Biochemist: The target is an FkbM domain-containing methyltransferase from Alphaproteobacteria: MRLNAFRNIEERLSDAMSIDAYCRVVNARNALRGKAQRIAPVPGEDSALHVARTGAEEIHICRRGRHNRYKRGITAGVDALAADYHLNRIDTLRDGLFIDCGANVGELGLWARARGHGYVAFEPEALEARCCDLNNFGGEARTIRKALWKEETTLRFYTKPESADSSVLAGHGMEDFVEIAATTFDAAVDLSSVTGPVIFKLEAEGAEPEVLEGARNSLDRIDWVAVDCGYERGPAKAHTFVETNTFLQDHGFRLEAAQFRRVTALYRRTG

The starting binder is a nanobody, numbered sequentially: DVQLQASGGGSVQAGGSLRLSCVASQNIESFASMGWYRQVPGSQRERVALISGSYTNYAGSVEGRFTISRDNAKNSIYLQMNNLKPEDSAVYYCRAISAEDYWGQGTQVTVSS

This is the structural model for those sequences.
């Protein structure tokens, strides 16, 4: 999302700096503005990785500028993200399991674990997945570096030419691509020992219908689905709300909350 | 390799009070959350109370009677149990959640009518 010219200029300048120099510049600016947040490189990790700290709280990130999400504190930033998914409406009286599809750096793992839930994360991007491991799993490689999909396969995302998205469609002159391993919810998530609420957060950049198809044999064990259906599907950047809503209501879920700027929705199993 | 030592259990008459303590072998600010659970023989452990930062949560059966608290300097959490009832009799376990799930040995609470 492009907010204004200052963000574009800052992003361009930050890309030219080493991570050490970037952290020093951000910290100097925060000090001049009386802000408590500090960022630092992570020794022994990829040069993209850095940590944002406010007081005793920290979060590992890998994209420059992401620290701005936590400028009011890491807990406040995490709670704001949870509210965007309407997770604040879920009763958390019992320990459950939170399944995070599209975990990014695992912010919602912080939310879930603070509420006593187990946490399972899917994030195919290696740097984000490493951050999620550091944030949630003590650095142990437990984030599942696969996309959720309708079947076990390998997906190709073409990053060139400038088509506005990484397409799975093959084309001549589009030989720059990344391969992402994909699996299904049904194959990758074991719910057999879970006795509390099962919360499924779904953000799949337009693939939400395919992810739900891959979960069809698990849906009767899922109590809540929090989904981002926003404008990521195909060249048209379509939302996926209609097909996602139809599928979930056909499988015993009721729409509990929604907002349509980001097209996020929360569904509760009723029977 | 975290050690959690729960203490403070005992026998008390209905209406009485007890305070449970749980001391961790490391800085408890590093845990995502900590809590108290209880188990009656033949049943599964149930959550009694949870604390994470300023967030606290209680089972409905103990709300208003029990209070969880934290002392970071002593690496400890506590459960103040007031107006105890016979149905509160159980082994009480301390739990810490981080990358791993850690449990203390438990402390027996017996409430007589």
């Amino acid at each position: 999302m492009r907010l204004n010219a200052f963000r574009n200029i800052e992003e361009r300048l930050s890309d030219a700096m080493s991570i050490d120099a970037y952290c020093r510049v951000v910290n100097a600016r925060n000090a001049l503005r009386g802000k408590a947040q500090r960022i630092a490189p992570v020794p022994g990790e990829d040069s993209a990785l850095h940590v944002a700290r406010t007081g005793a709280e920290e979060i590992h990130i890998c994209r420059r500028g992401r620290h701005n999400r936590y400028k009011r504190g890491i807990t406040a930033g995490v709670d704001a993200l949870a509210a965007d998914y309407h997770l604040n409406r879920i009763d958390t009286l019992r320990d459950g399991l939170f399944i995070d599809c599209g975990a990014n750096v695992g912010e919602l793992g912080l939310w879930a674990r603070a509420r006593g839930h187990g946490y399972v994360a899917f994030e195919p991007e290696a740097l984000e997945a490493r951050c999620c491991d550091l944030n949630n799993f003590g650095g142990e490689a437990r984030t599942i570096r696969k996309a959720l999909w309708k079947e076990e396969t390998t997906l190709r995302f073409y990053t060139k030419p400038e088509s506005a998205d990484s397409s799975v469609l093959a084309g001549h002159g589009m030989e720059d691509f990344v391969e992402i391993a994909a699996t299904t919810f049904d194959a990758a998530v074991d719910l057999s020992s879970v006795t509390g609420p099962v919360i499924f957060k779904l953000e799949a950049e337009g693939a939400e219908p395919e992810v739900l198809e891959g979960a069809r044999n698990s849906l009767d064990r899922i109590d809540w689905v929090a989904v981002d259906c926003g404008y990521e599907r195909g060249p048209a950047k379509a939302h996926t709300f209609v097909e996602t809503n139809t599928f979930l209501q056909d499988h015993g879920f009721r729409l509990e909350a929604a907002q349509f700027r980001r097209v996020t929705a929360l569904y509760r199993r009723t029977g | 390799d975290v050690q959690l030592q729960a203490s403070g259990g005992g026998s008390v008459q209905a209406g009485g009070s007890l305070r449970l303590s749980c001391v961790a072998s490391q800085n408890i600010e590093s845990f995502a959350s900590m809590g108290w659970y209880r188990q009656v023989p033949g049943s599964q452990r149930e959550r009694v109370a949870l604390i994470s930062g300023s967030y606290t949560n209680y089972a409905g059966s103990v709300e208003g009677r029990f209070t969880i608290s934290r002392d970071n300097a002593k690496n400890s959490i506590y459960l103040q149990m007031n107006n105890l009832k016979p149905e509160d009799s159980a082994v009480y376990y301390c739990r810490a959640i981080s990358a791993e799930d850690y449990w203390g040995q438990g402390t027996q609470v017996t409430v007589s009518s």

Where do they meet?

Structural biologist: Around the target's helical R113–R115 and L134–N136 and its loops T92–D95, G116–H117 and F137–R142. Every structure and binding effect here is computed, not measured. Each mutant is compared with the parent sequence, the best design so far.

Biochemist: Does R95S in CDR3 strengthen the binder's hold?

Structural biologist: No, predicted binding gets much weaker. Binder R95 forms a salt bridge with target D95, and with serine no reliable pose emerges. A short, neutral side chain presumably cannot replace that charge pair.

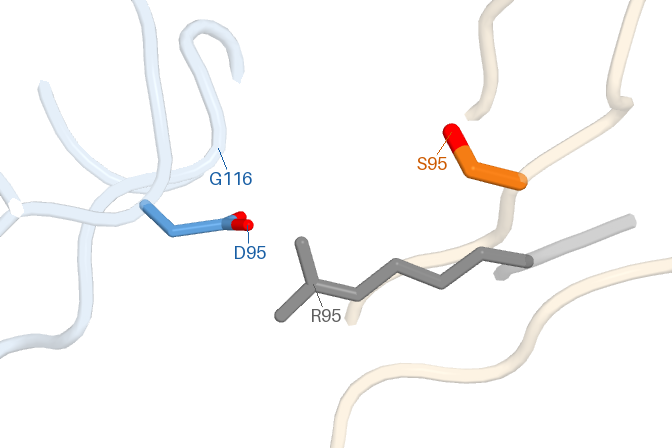
R95S near target D95 and G116, with the old side chain gray, the new one orange and target residues blue. Only one of the repeated predictions is pictured each time, with dashes for its possible hydrogen bonds; a bond that most other predictions lack is treated as absent in the text.

Biochemist: Would R95E with I97T be a step backward?

Structural biologist: Yes, modelled binding worsens sharply, leaving no convincing pose. Glutamate would face target D95 with a like charge, while threonine replaces the isoleucine resting on target G116. I suspect repulsion, but the substitutions come together.

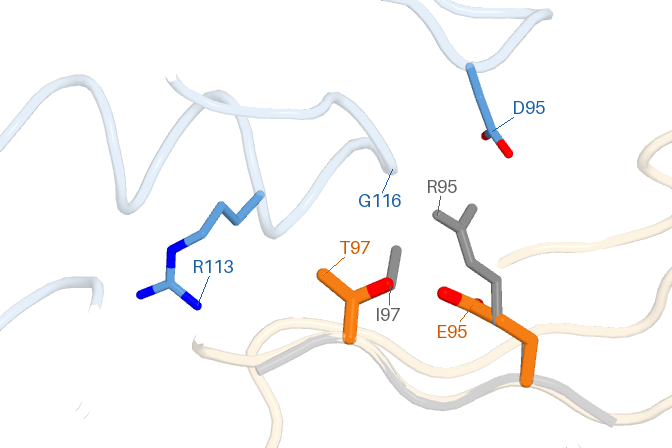
R95E and I97T overlaid on the parent pose, near target D95, R113 and G116.

Biochemist: How do A32V and S33T in CDR1 affect the thermodynamic favourability of binding?

Structural biologist: It is predicted to fall steeply. Both retain their contacts, with V32 adding packing on target A114 and T33 a hydrogen bond to its backbone. But binder N57 leaves target L93, and I97 leaves target G116. The branched side chains may nudge the binder out of position.

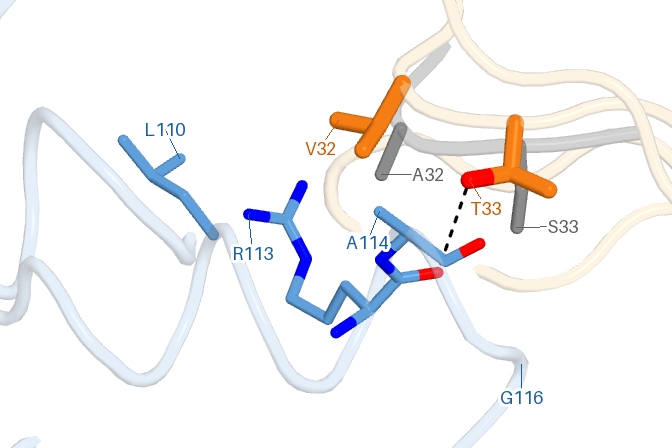
A32V and S33T beside target R113 and A114.

Biochemist: Would S52D with S98P hurt how it sticks?

Structural biologist: Yes, it's predicted to hurt badly, with no dependable pose. In CDR2, S52 lies against target A114, where a charge may be hard to bury. In CDR3, the backbone of S98 hydrogen-bonds to target R113, and proline could distort that. Either might be responsible.

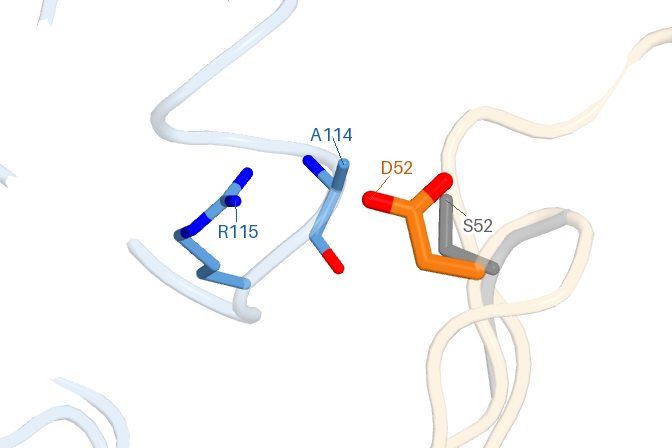
S52D overlaid on the parent pose, near target A114 and R115.

Biochemist: Predict what R95L with S98T does to complex formation.

Structural biologist: It is predicted to be strongly disfavoured, and the placement becomes uncertain. Leucine has bulk but no charge for target D95. That seems sufficient, though threonine might also disturb the backbone bond to target R113.

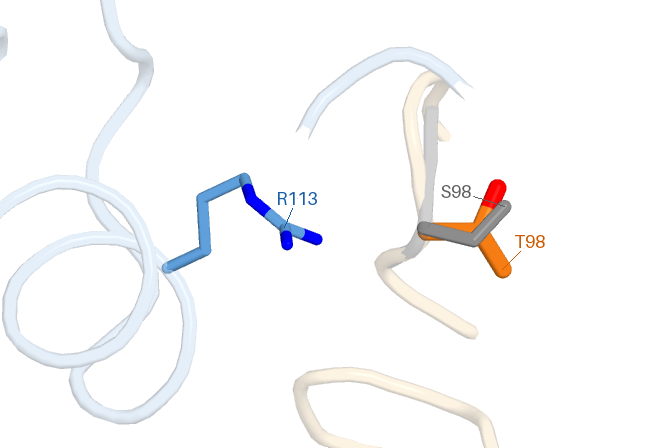
S98T overlaid on the parent pose, beside target R113.

Biochemist: Does A99W in CDR3 tighten the grip?

Structural biologist: Yes, it strengthens predicted binding. Alanine touches target F137 and has a backbone hydrogen bond to target R142; tryptophan spreads over target N136, F137 and G138. The broad ring probably gains enough surface to outweigh binder N57 slipping off target L93. This becomes the parent sequence.

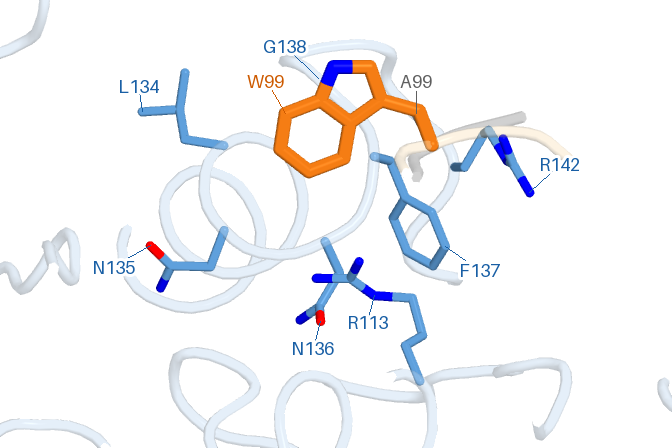
A99W with target N136, F137, G138 and R142.

Biochemist: Would N57K in CDR2 be a setback?

Structural biologist: No, more like standing still in the predictions. Asparagine only grazes target T92 and L93; lysine packs on both and forms a salt bridge with target D91. However, binder L50 loses contact with target G116, and a bridge at the edge may be worth little in water. N57 stays.

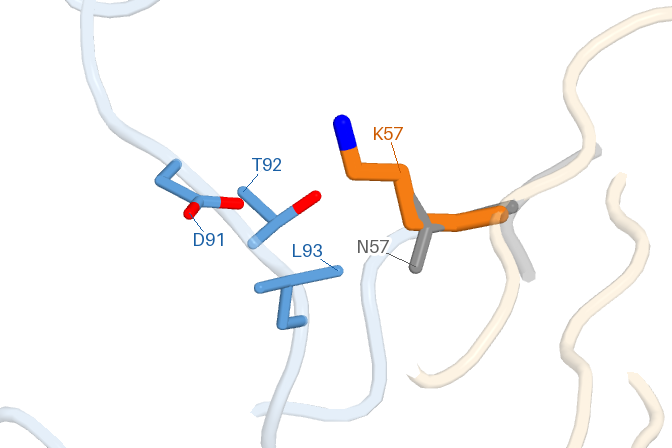
N57K with target D91, T92 and L93.

Biochemist: What do Y58H and R95P do to the favourability of binding?

Structural biologist: The computed favourability plunges, and no credible pose remains. Y58 in CDR2 merely brushes target L93, so the likelier cause is proline, which removes the bridge to target D95 and constrains the backbone.

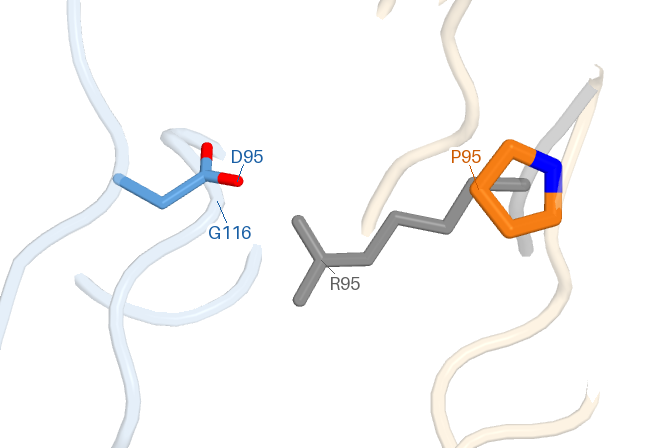
R95P overlaid on the parent pose, near target D95 and G116.

Biochemist: Would S54T with S98L hurt binding?

Structural biologist: No, it's predicted to help, actually. Position 54 in CDR2 has no lasting target contact either way, and L98 keeps the backbone bond to target R113. Elsewhere, binder E29 gains packing on target A56, and R95 a hydrogen bond to the target's G116 backbone. The loops may settle differently, but neither substitution can be singled out. Both join the parent sequence.

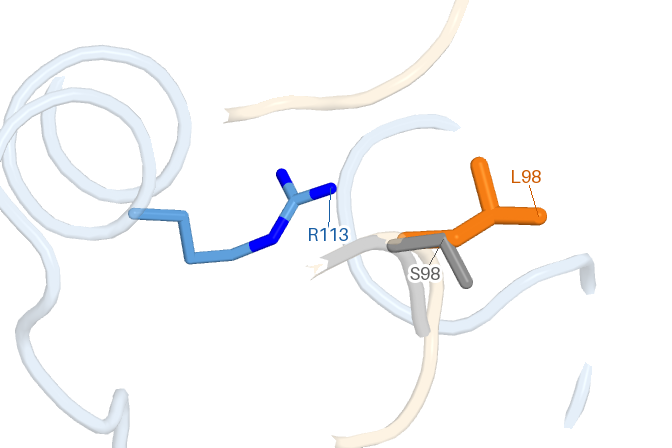
S98L beside target R113.

Biochemist: What do you predict for complex formation with S52F?

Structural biologist: It should be heavily disfavoured. Serine touches just target A114, whereas phenylalanine also reaches target L110 and R113. Yet binder Y55 loses its hydrogen bond to target T92 and its packing on R115, and binder E29 leaves target A56. The ring seems to wedge the surfaces apart.

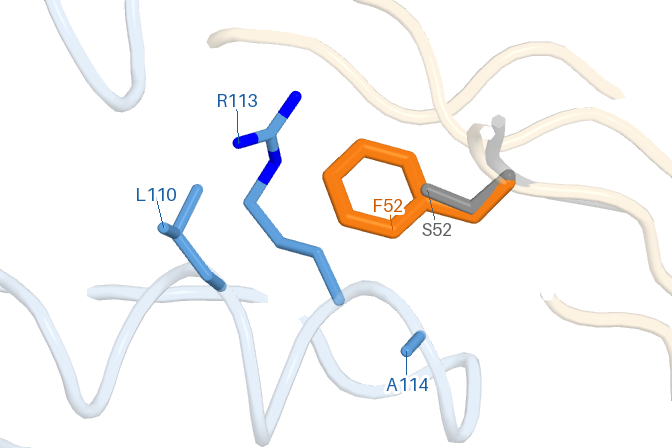
S52F near target L110, R113 and A114, with the old binder overlaid on the new pose.

Biochemist: Do I97F and D101H in CDR3 strengthen the hold?

Structural biologist: Yes, modelled binding is stronger. F97 keeps isoleucine's contact with target G116 and adds target R113. H101 skims G116, where aspartate had no stable contact, and binder R47 gains packing on target R94. Meanwhile, binder L50 and R95 lose their G116 contacts, and W99 loses a backbone bond to target R142. The extra packing or the removed negative charge could explain the gain. Both substitutions enter the parent sequence.

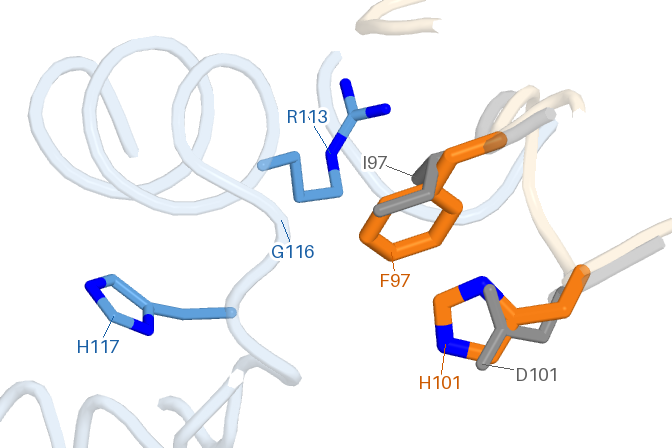
I97F and D101H with target R113, G116 and H117.

Biochemist: Would A32Y with W99Q be a step backward?

Structural biologist: Yes, a large predicted one, without a trustworthy pose. Tyrosine may crowd target R113, where alanine fits, and glutamine gives up the ring that now covers target R113 and N136–G138.

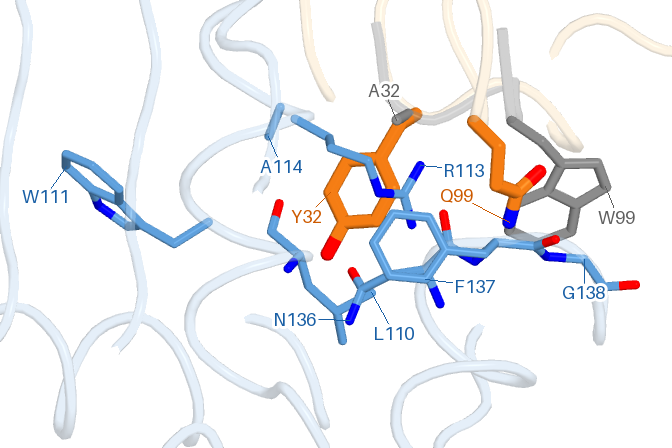
A32Y and W99Q overlaid on the parent pose, near target R113 and N136–G138.

Biochemist: How does R95K affect the favourability of binding?

Structural biologist: It is essentially unaffected in the model. Lysine preserves the salt bridge to target D95, unlike serine, glutamate, leucine or proline, so a long, positive side chain appears to be what matters. The parent sequence keeps arginine.

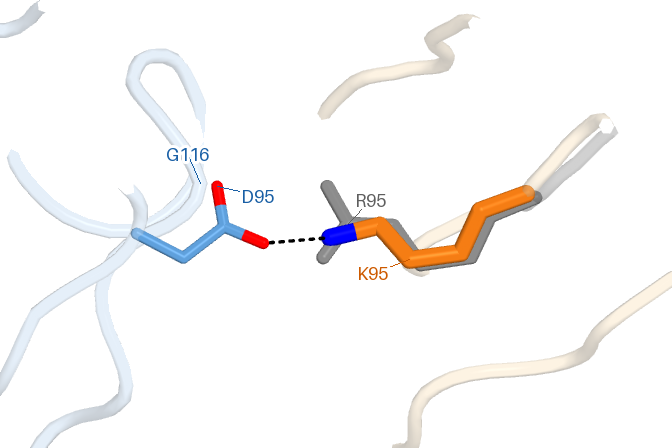
R95K with target D95 and G116.

Biochemist: Would N57D hurt how the binder sticks?

Structural biologist: Yes, it's predicted to hurt. Of asparagine's faint contacts with target T92 and L93, only L93 remains, and binder W99 comes off target R113. Nearby target D91 may repel aspartate, which fits lysine being tolerated.

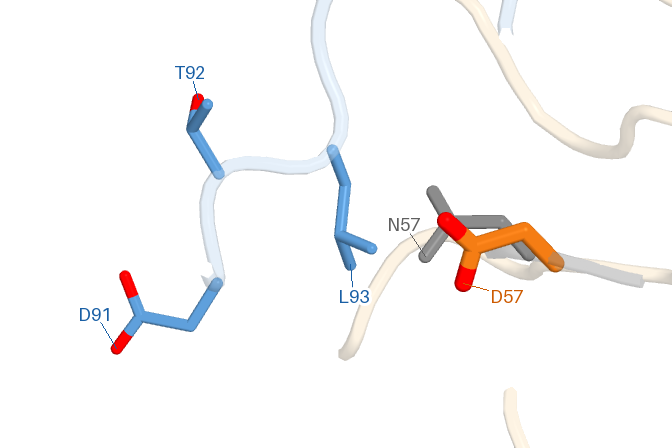
N57D with target D91, T92 and L93.

Biochemist: Predict the effect of W99S on complex formation.

Structural biologist: It is predicted to be greatly disfavoured, with no well-defined pose. Serine cannot cover target R113 and N136–G138 as tryptophan does. Alanine supports a pose in the starting design, so polarity or the other substitutions may matter besides size.

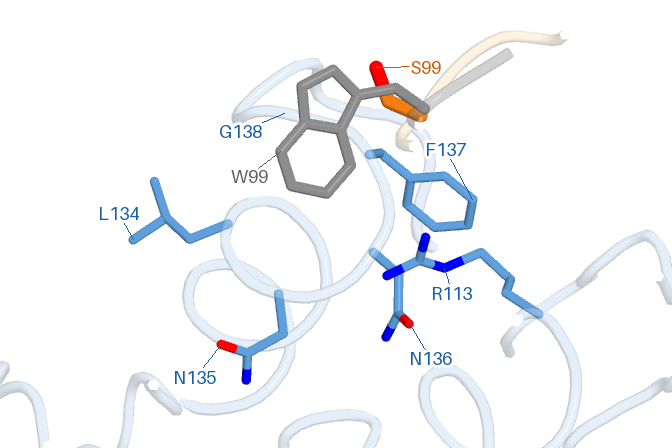
W99S overlaid on the parent pose, near target R113 and N136–G138.

Biochemist: Do A32P and Y55Q strengthen binding?

Structural biologist: No, it is predicted to get far weaker. Proline still touches target R113, but glutamine in CDR2 loses tyrosine's packing on target R115. Binder N57 gains a hydrogen bond to target T92, apparently too little compensation. Either the missing ring or a stiffened CDR1 could be responsible.

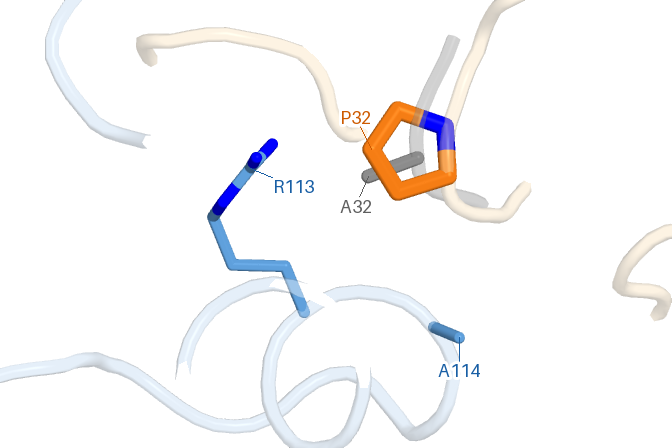
A32P beside target R113 and A114.

Biochemist: Would F97T be a step backward?

Structural biologist: No, predicted binding hardly moves. Phenylalanine lies against target R113 and G116, while threonine makes no persistent contact, so that packing looks dispensable. This points toward R95E as the problem in the R95E/I97T mutant, and cautions against crediting the ring for the I97F/D101H gain. F97 stays.

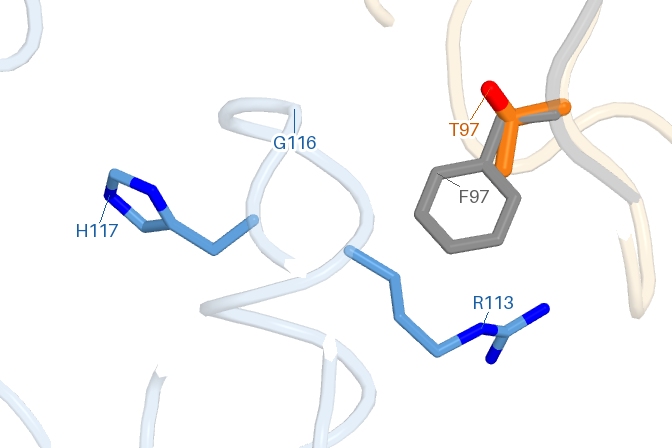
F97T with target R113, G116 and H117.

Biochemist: Which design is best overall?

Structural biologist: The one carrying S54T, I97F, S98L, A99W and D101H. It has a confidently modelled interface and is predicted to bind far better than the start: DVQLQASGGGSVQAGGSLRLSCVASQNIESFASMGWYRQVPGSQRERVALISGTYTNYAGSVEGRFTISRDNAKNSIYLQMNNLKPEDSAVYYCRAFLWEHYWGQGTQVTVSS

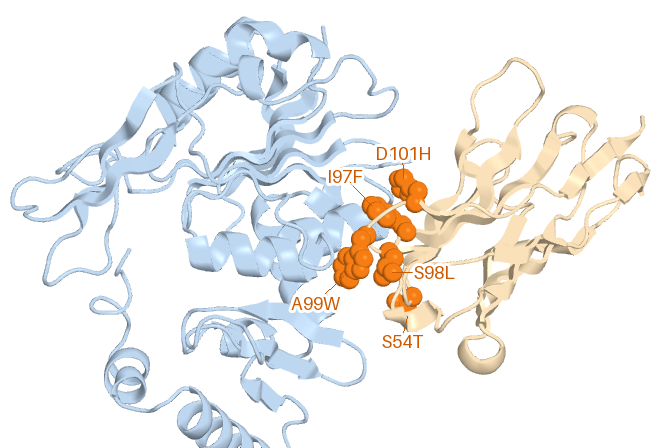
The final complex, with the target pale blue, the binder pale orange and side chains that differ from the start as orange spheres.

Biochemist: So what does this target want from a binder?

Structural biologist: The predictions favour arginine or lysine at binder position 95 to pair with target D95, which framework Y37 and R47 also engage. They favour tryptophan at 99, covering target R113 and N136–G138.

Along target R113–R115, they favour small binder residues at 32, 33 and 52 and tyrosine at 55, although only 52 is changed alone. Binder position 98 bonds to R113 through its backbone and accommodates leucine, while 97 accepts either phenylalanine or threonine.

They argue against losing the positive charge at 95, small polar residues at 99, a bulky ring at 52 and a negative charge at 57. Added contacts seem to help only when the rest of the interface stays largely seated.